The target was bacterial D-aminoacyl-tRNA deacylase, an enzyme that removes D-amino acids from mischarged tRNAs. The site centred on an exposed β-strand edge, flanked by a helix and several loops. The 68-residue minibinder paired its first strand with that edge and laid its helix across the adjoining sheet.

Target sequence: MKAVIQRVKKASILVESKIISEIGYGLLVLICVEKEDDEKVLDWIAKKIVNLRIFPDENGKFNLSVKDIKGEILLVSNFTVCGLLKKGTRPTFHLASEPEKAEKLLKILYEKIKNKGISVKEGVFGAYMEVHLINDGPVTLYLEYPYKNEKN

Starting binder sequence: GRRGLIVIIEPRPGDRYRVYVFDDDDRKLYEREVDANDPDFRGLPPDDPASVRQIARLARREVRRARS

All structures and outcomes here were computed, not measured.

## Mutant 1: L5Y, I8E

In the binder's first strand, Leu5 paired backbones with target Glu144 and touched Tyr147, while Ile8 rested on target Leu141. The predicted verdict was detrimental, so the starting design remained the current lead. Both new residues kept those partners, but contacts with target Trp44, Phe62 and Thr140 were lost elsewhere. A charge beside a leucine may have been costly, though neither replacement was tested alone.

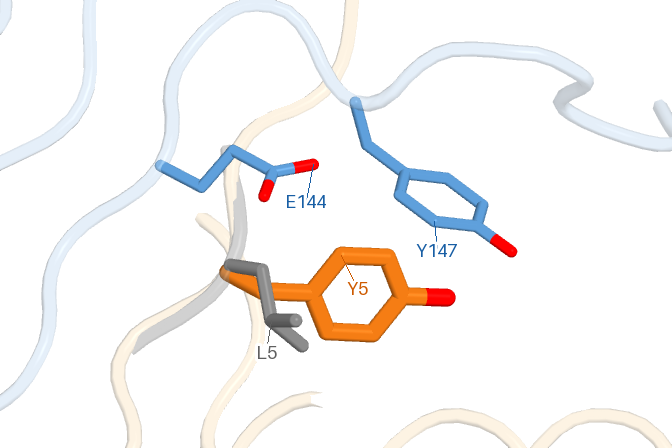
L5Y, with the old side chain in gray, the new one in orange, and target Glu144 and Tyr147 in blue. Here and below, any dashes link polar atoms that lie close in one sampled model; only those that persist from model to model count as bonds in the text.

## Mutant 2: I9F, P11I

Further along that strand, Ile9 shared a backbone hydrogen bond with target Thr140, and Pro11 lay against target Pro138. The mutant was predicted to associate far less readily than the current lead. It could not be placed reliably on the target; the added bulk at either position may have disrupted strand pairing.

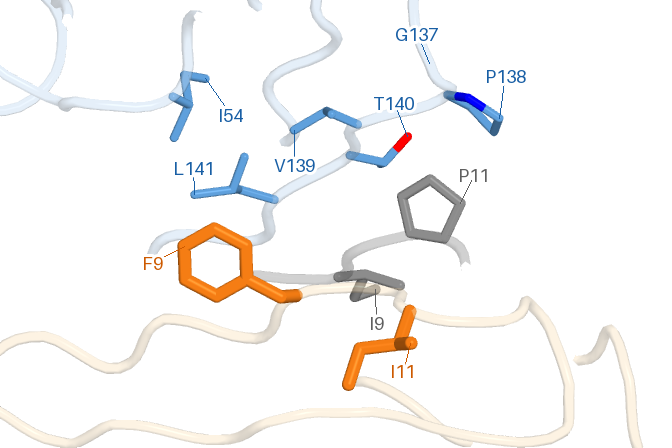
I9F and P11I beside target Ile54 and Gly137 through Leu141.

## Mutant 3: R3E

Arg3, in the binder's opening loop, paired its backbone with that of target Tyr147. By the model's reckoning, R3E was a stronger binder, and it became the current lead. Glu3 kept the bond. Elsewhere, binder Leu5 replaced Val7 against target Tyr142, binder Arg57 formed a salt bridge with target Glu144, and two loop contacts lapsed. Less positive charge in this arginine-rich binder may have helped.

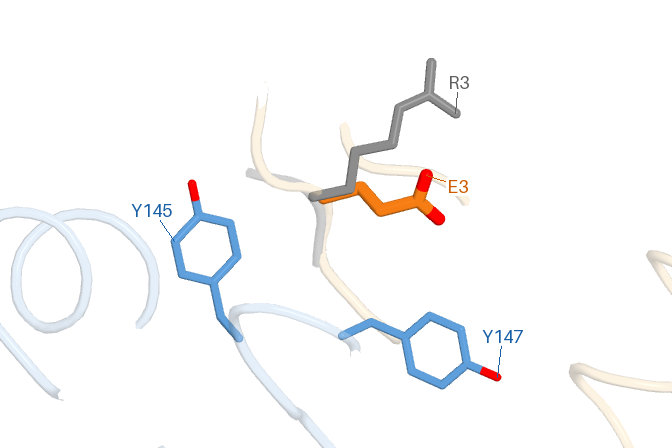
R3E beside target Tyr145 and Tyr147.

## Mutant 4: I8Y, I9D

Binder Ile8 only grazed target Ile54 and Val139 through Leu141, while its neighbour Ile9 paired with target Thr140. Predicted binding moved sharply downward, and the replacements were dropped. No dependable bound structure emerged. Aspartate generally suits strands poorly, but its effect could not be separated from the tyrosine's.

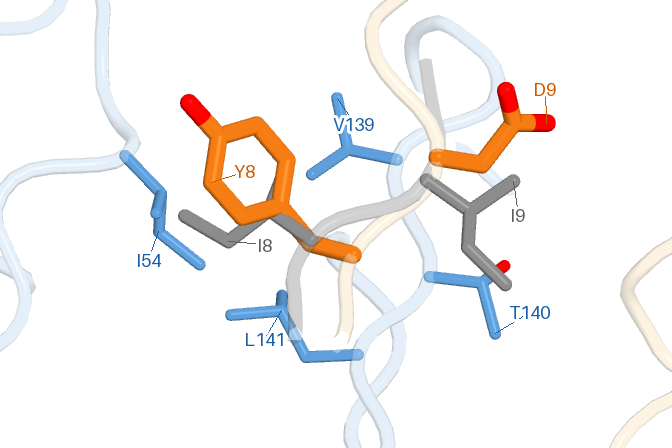
I8Y and I9D beside target Ile54, Val139, Thr140 and Leu141.

## Mutant 5: Y30L, R53V

Tyr30, in the binder's third strand, had no lasting target contact. Arg53, in its helix, touched target Lys2, Gly83 and Tyr142 and hydrogen-bonded to the backbone of target Val81 and Gly83. The pair was computed to be beneficial, and both were carried forward.

Leu30 stayed off the interface, and Val53 rested on target Val81. Binder Pro46 and Asp47 gained backbone hydrogen bonds to target Thr140 and Gln6, although the binder's Arg57 lost its salt bridge. A smaller residue may have let the helix settle better, but Leu30 could also have contributed through the fold.

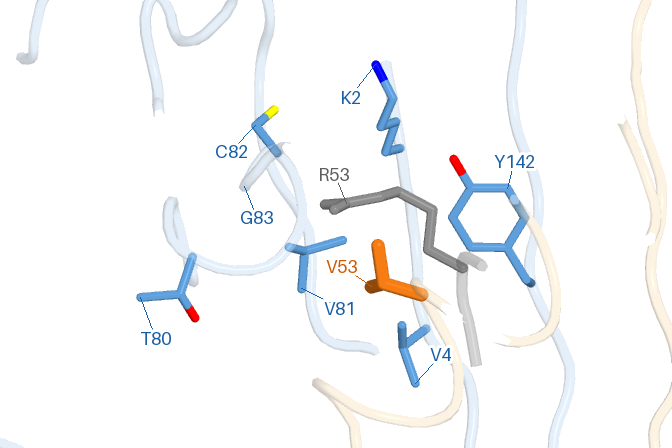
R53V beside target Lys2, Val81, Gly83 and Tyr142.

## Mutant 6: D24E

Asp24, in a binder loop, touched and hydrogen-bonded to Trp44 on the target helix. The mutant was expected to associate more readily and became the current lead. Glu24 bonded through its backbone to target Trp44 and Lys48 and lay against Trp44 and Tyr145. The binder's first strand also gained contacts with target Phe62, Val139 and Tyr142. The extra methylene probably seated the loop better while preserving its charge.

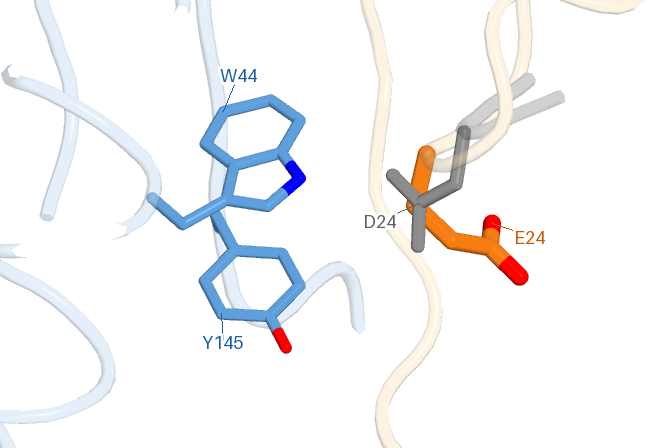
D24E beside target Trp44 and Tyr145.

## Mutant 7: V52I

Val52, in the binder helix, sat on target Val4 and Thr140. The model made V52I a far weaker binder than the current lead. Ile52 kept both partners, but binder Pro11 lost target Val139, and binder Arg60 lost its hydrogen bond to target Tyr147. The space was probably too tight for another carbon.

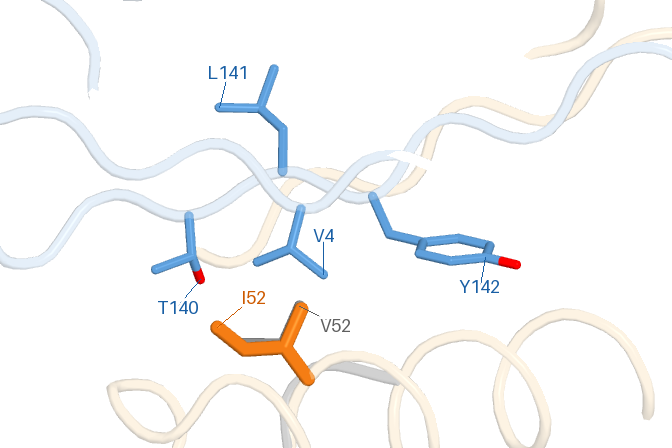
V52I beside target Val4, Thr140, Leu141 and Tyr142.

## Mutant 8: R57M

Arg57, also in the binder helix, touched target Leu85. Predicted binding moved in neither direction, and the current lead stood. Met57 leaned on target Tyr142 instead, which suggested that this position did not need a charge.

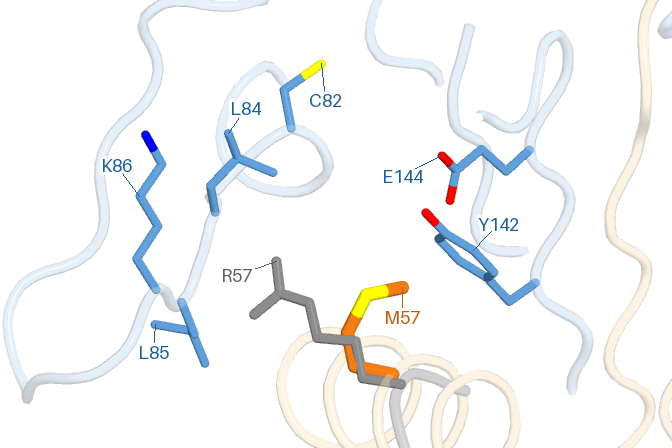
R57M beside target Leu85, Tyr142 and Glu144.

## Mutant 9: D15N, R64E

Binder Asp15 lay in a loop without a consistent target partner, and Arg64, late in the binder helix, touched target Lys151. The computed verdict was inconsequential, and neither replacement was kept. Asn15 likewise found no partner, while Glu64 hydrogen-bonded to target Tyr147. Both positions were probably peripheral.

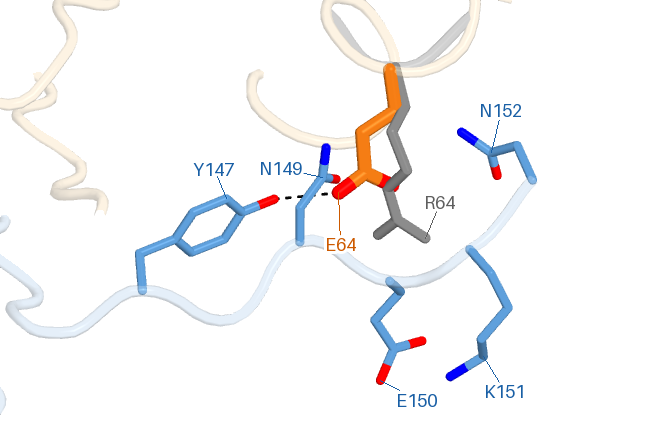
R64E beside target Tyr147 and Asn149 through Asn152.

## Mutant 10: R64E

Here binder Arg64, which touched target Lys151, was replaced alone. The mutant was predicted to associate about as readily as the current lead, which was retained. Glu64 bonded to target Tyr147 and touched Asn149, while binder Glu24 lost its backbone bond to target Trp44. These changes may have been minor or offset each other.

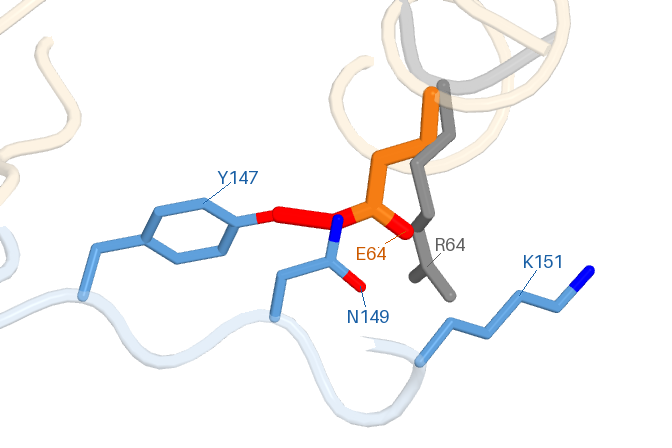
R64E beside target Tyr147, Asn149 and Lys151.

## Mutant 11: P11A, V52I

Binder Pro11 covered target Gly137, Pro138 and Val139, and binder Val52 sat on target Val4 and Thr140. As modelled, this mutant bound far more weakly than the current lead. Ala11 touched only target Pro138, adding a backbone bond to it, and Ile52 traded target Val4 for Tyr142. V52I had fared very poorly alone, so it could have accounted for the drop.

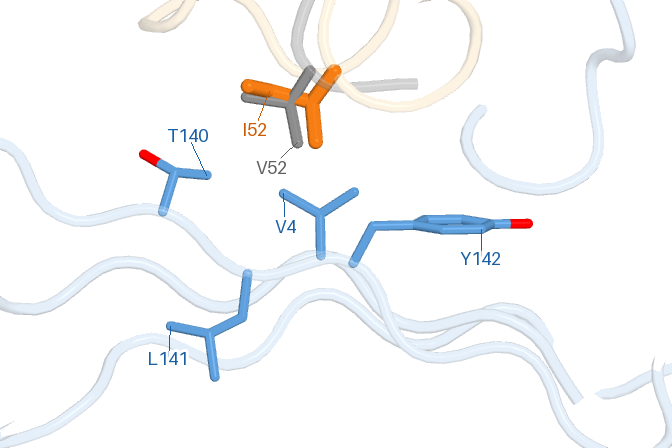
V52I beside target Val4 and Thr140 through Tyr142.

## Mutant 12: E24A

Binder Glu24 lay against target Trp44 and Tyr145, with backbone bonds to Trp44 and Lys48. Expected binding went down, so glutamate stayed. Ala24 still touched both rings but lost the bonds, and binder Arg2 lost its contacts with target Asp38, Tyr145 and Pro146. The glutamate side chain may have helped position both binder loops.

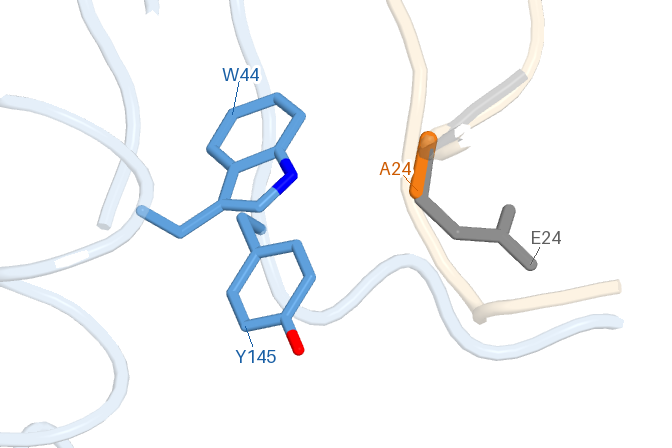
E24A beside target Trp44 and Tyr145.

## Mutant 13: V7F

Val7, midway along the binder's first strand, paired backbones with target Tyr142 and nestled against it. The replacement was predicted to be strongly detrimental and was discarded. Phe7 kept both interactions, but binder Leu5 lost target Tyr142, and binder Pro11 lost target Gly137 and Val139. The ring probably crowded the strand out of its close fit.

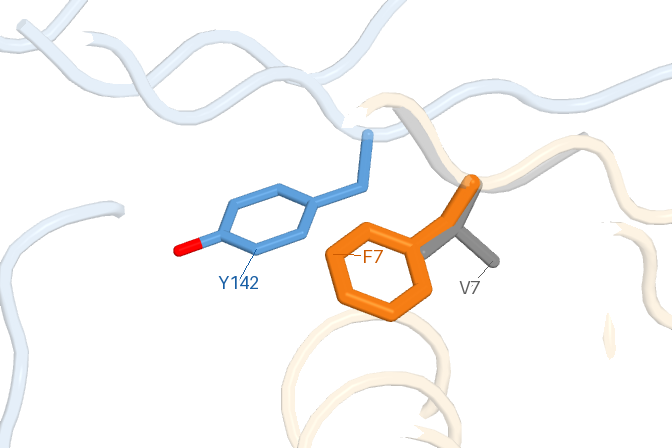
V7F beside target Tyr142.

## Mutant 14: E24I

Isoleucine replaced binder Glu24, the partner of target Trp44, Lys48 and Tyr145. The mutant was computed to associate far less readily than the current lead. Like alanine, Ile24 touched the rings without the backbone bonds. Binder Arg2 again lost its salt bridge to target Asp38, and binder Glu10 left target Phe62. Branching near the backbone may have strained the loop, compounding the loss of charge.

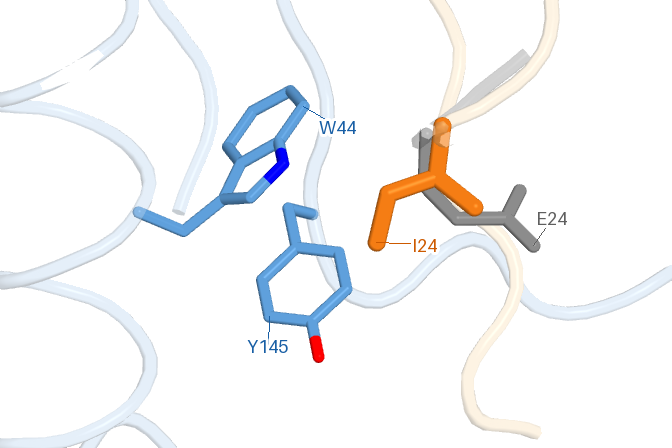
E24I beside target Trp44 and Tyr145.

## Mutant 15: V7Y

Tyrosine replaced binder Val7, the strand partner of target Tyr142. By the model's estimate, this was a much weaker binder than the current lead. Tyr7 kept the pairing and added a hydrogen bond to target Glu144. Yet, as with phenylalanine, binder Leu5 and Pro11 lost target Tyr142 and Val139, respectively. The new bond apparently could not make up for the ring's bulk.

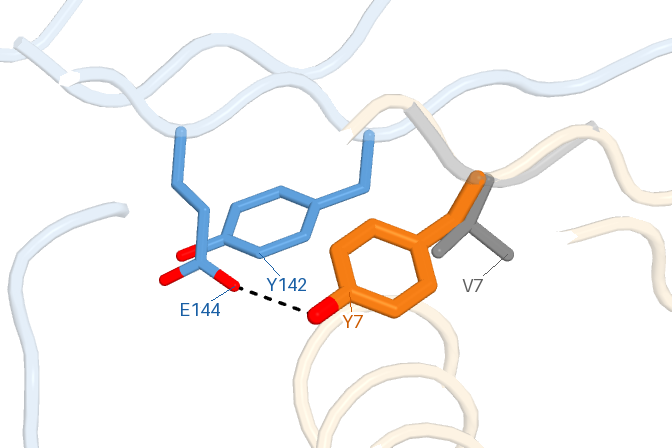
V7Y beside target Tyr142 and Glu144.

## Mutant 16: P11L

Pro11 ended the binder's first strand, against target Gly137, Pro138 and Val139. Predicted binding shifted downward, and proline was retained. Like alanine, Leu11 gained a backbone bond to target Pro138 but lost both flanking residues. Proline's compact ring probably matched this bend better.

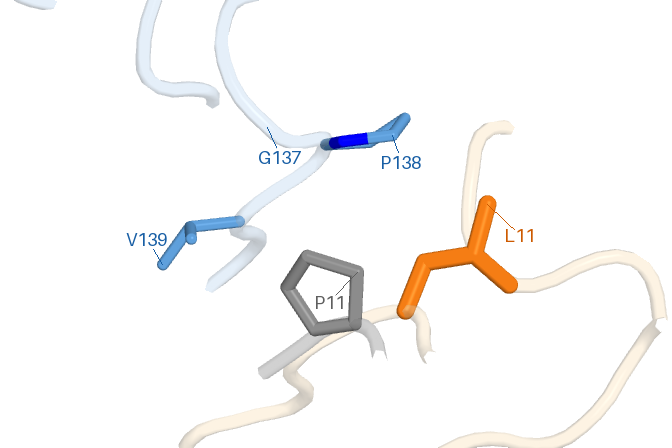
P11L beside target Gly137, Pro138 and Val139.

## What the predictions favored

The best design was mutant 6, carrying R3E, D24E, Y30L and R53V. It was predicted to bind far better than the starting design, with a confidently modelled interface.

Final binder sequence: GREGLIVIIEPRPGDRYRVYVFDEDDRKLLEREVDANDPDFRGLPPDDPASVVQIARLARREVRRARS

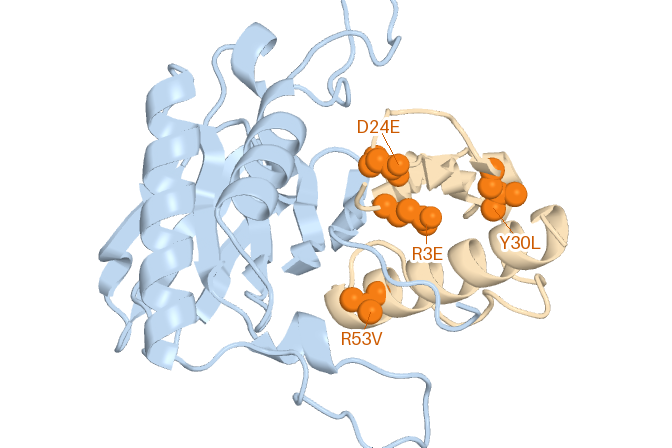
The whole final complex, with the target in pale blue, the binder in pale orange and the side chains changed from the start as orange spheres.

The predictions favored a binder strand whose positions 3, 5, 7 and 9, counting the loop just before it, paired backbones with target Tyr147, Glu144, Tyr142 and Thr140. Aliphatic side chains suited binder positions 5 through 9, with compact valine at 7, followed by proline at 11. In the binder helix, valine suited position 52, over target Val4 and Thr140, while valine at 53 was tested only alongside Y30L. Glutamate was preferred at binder position 3 and at 24, beside target Trp44 and Lys48. Binder positions 57 and 64 tolerated the replacements tried.

The predictions disfavored aromatic rings at binder position 7, isoleucine at 52, leucine at 11, and alanine or isoleucine at 24. Bulky or acidic residues at 8 and 9 also fared poorly, though they were tried only in double mutants. Along the paired strand, preserving a close fit appeared to matter more than adding a hydrogen bond.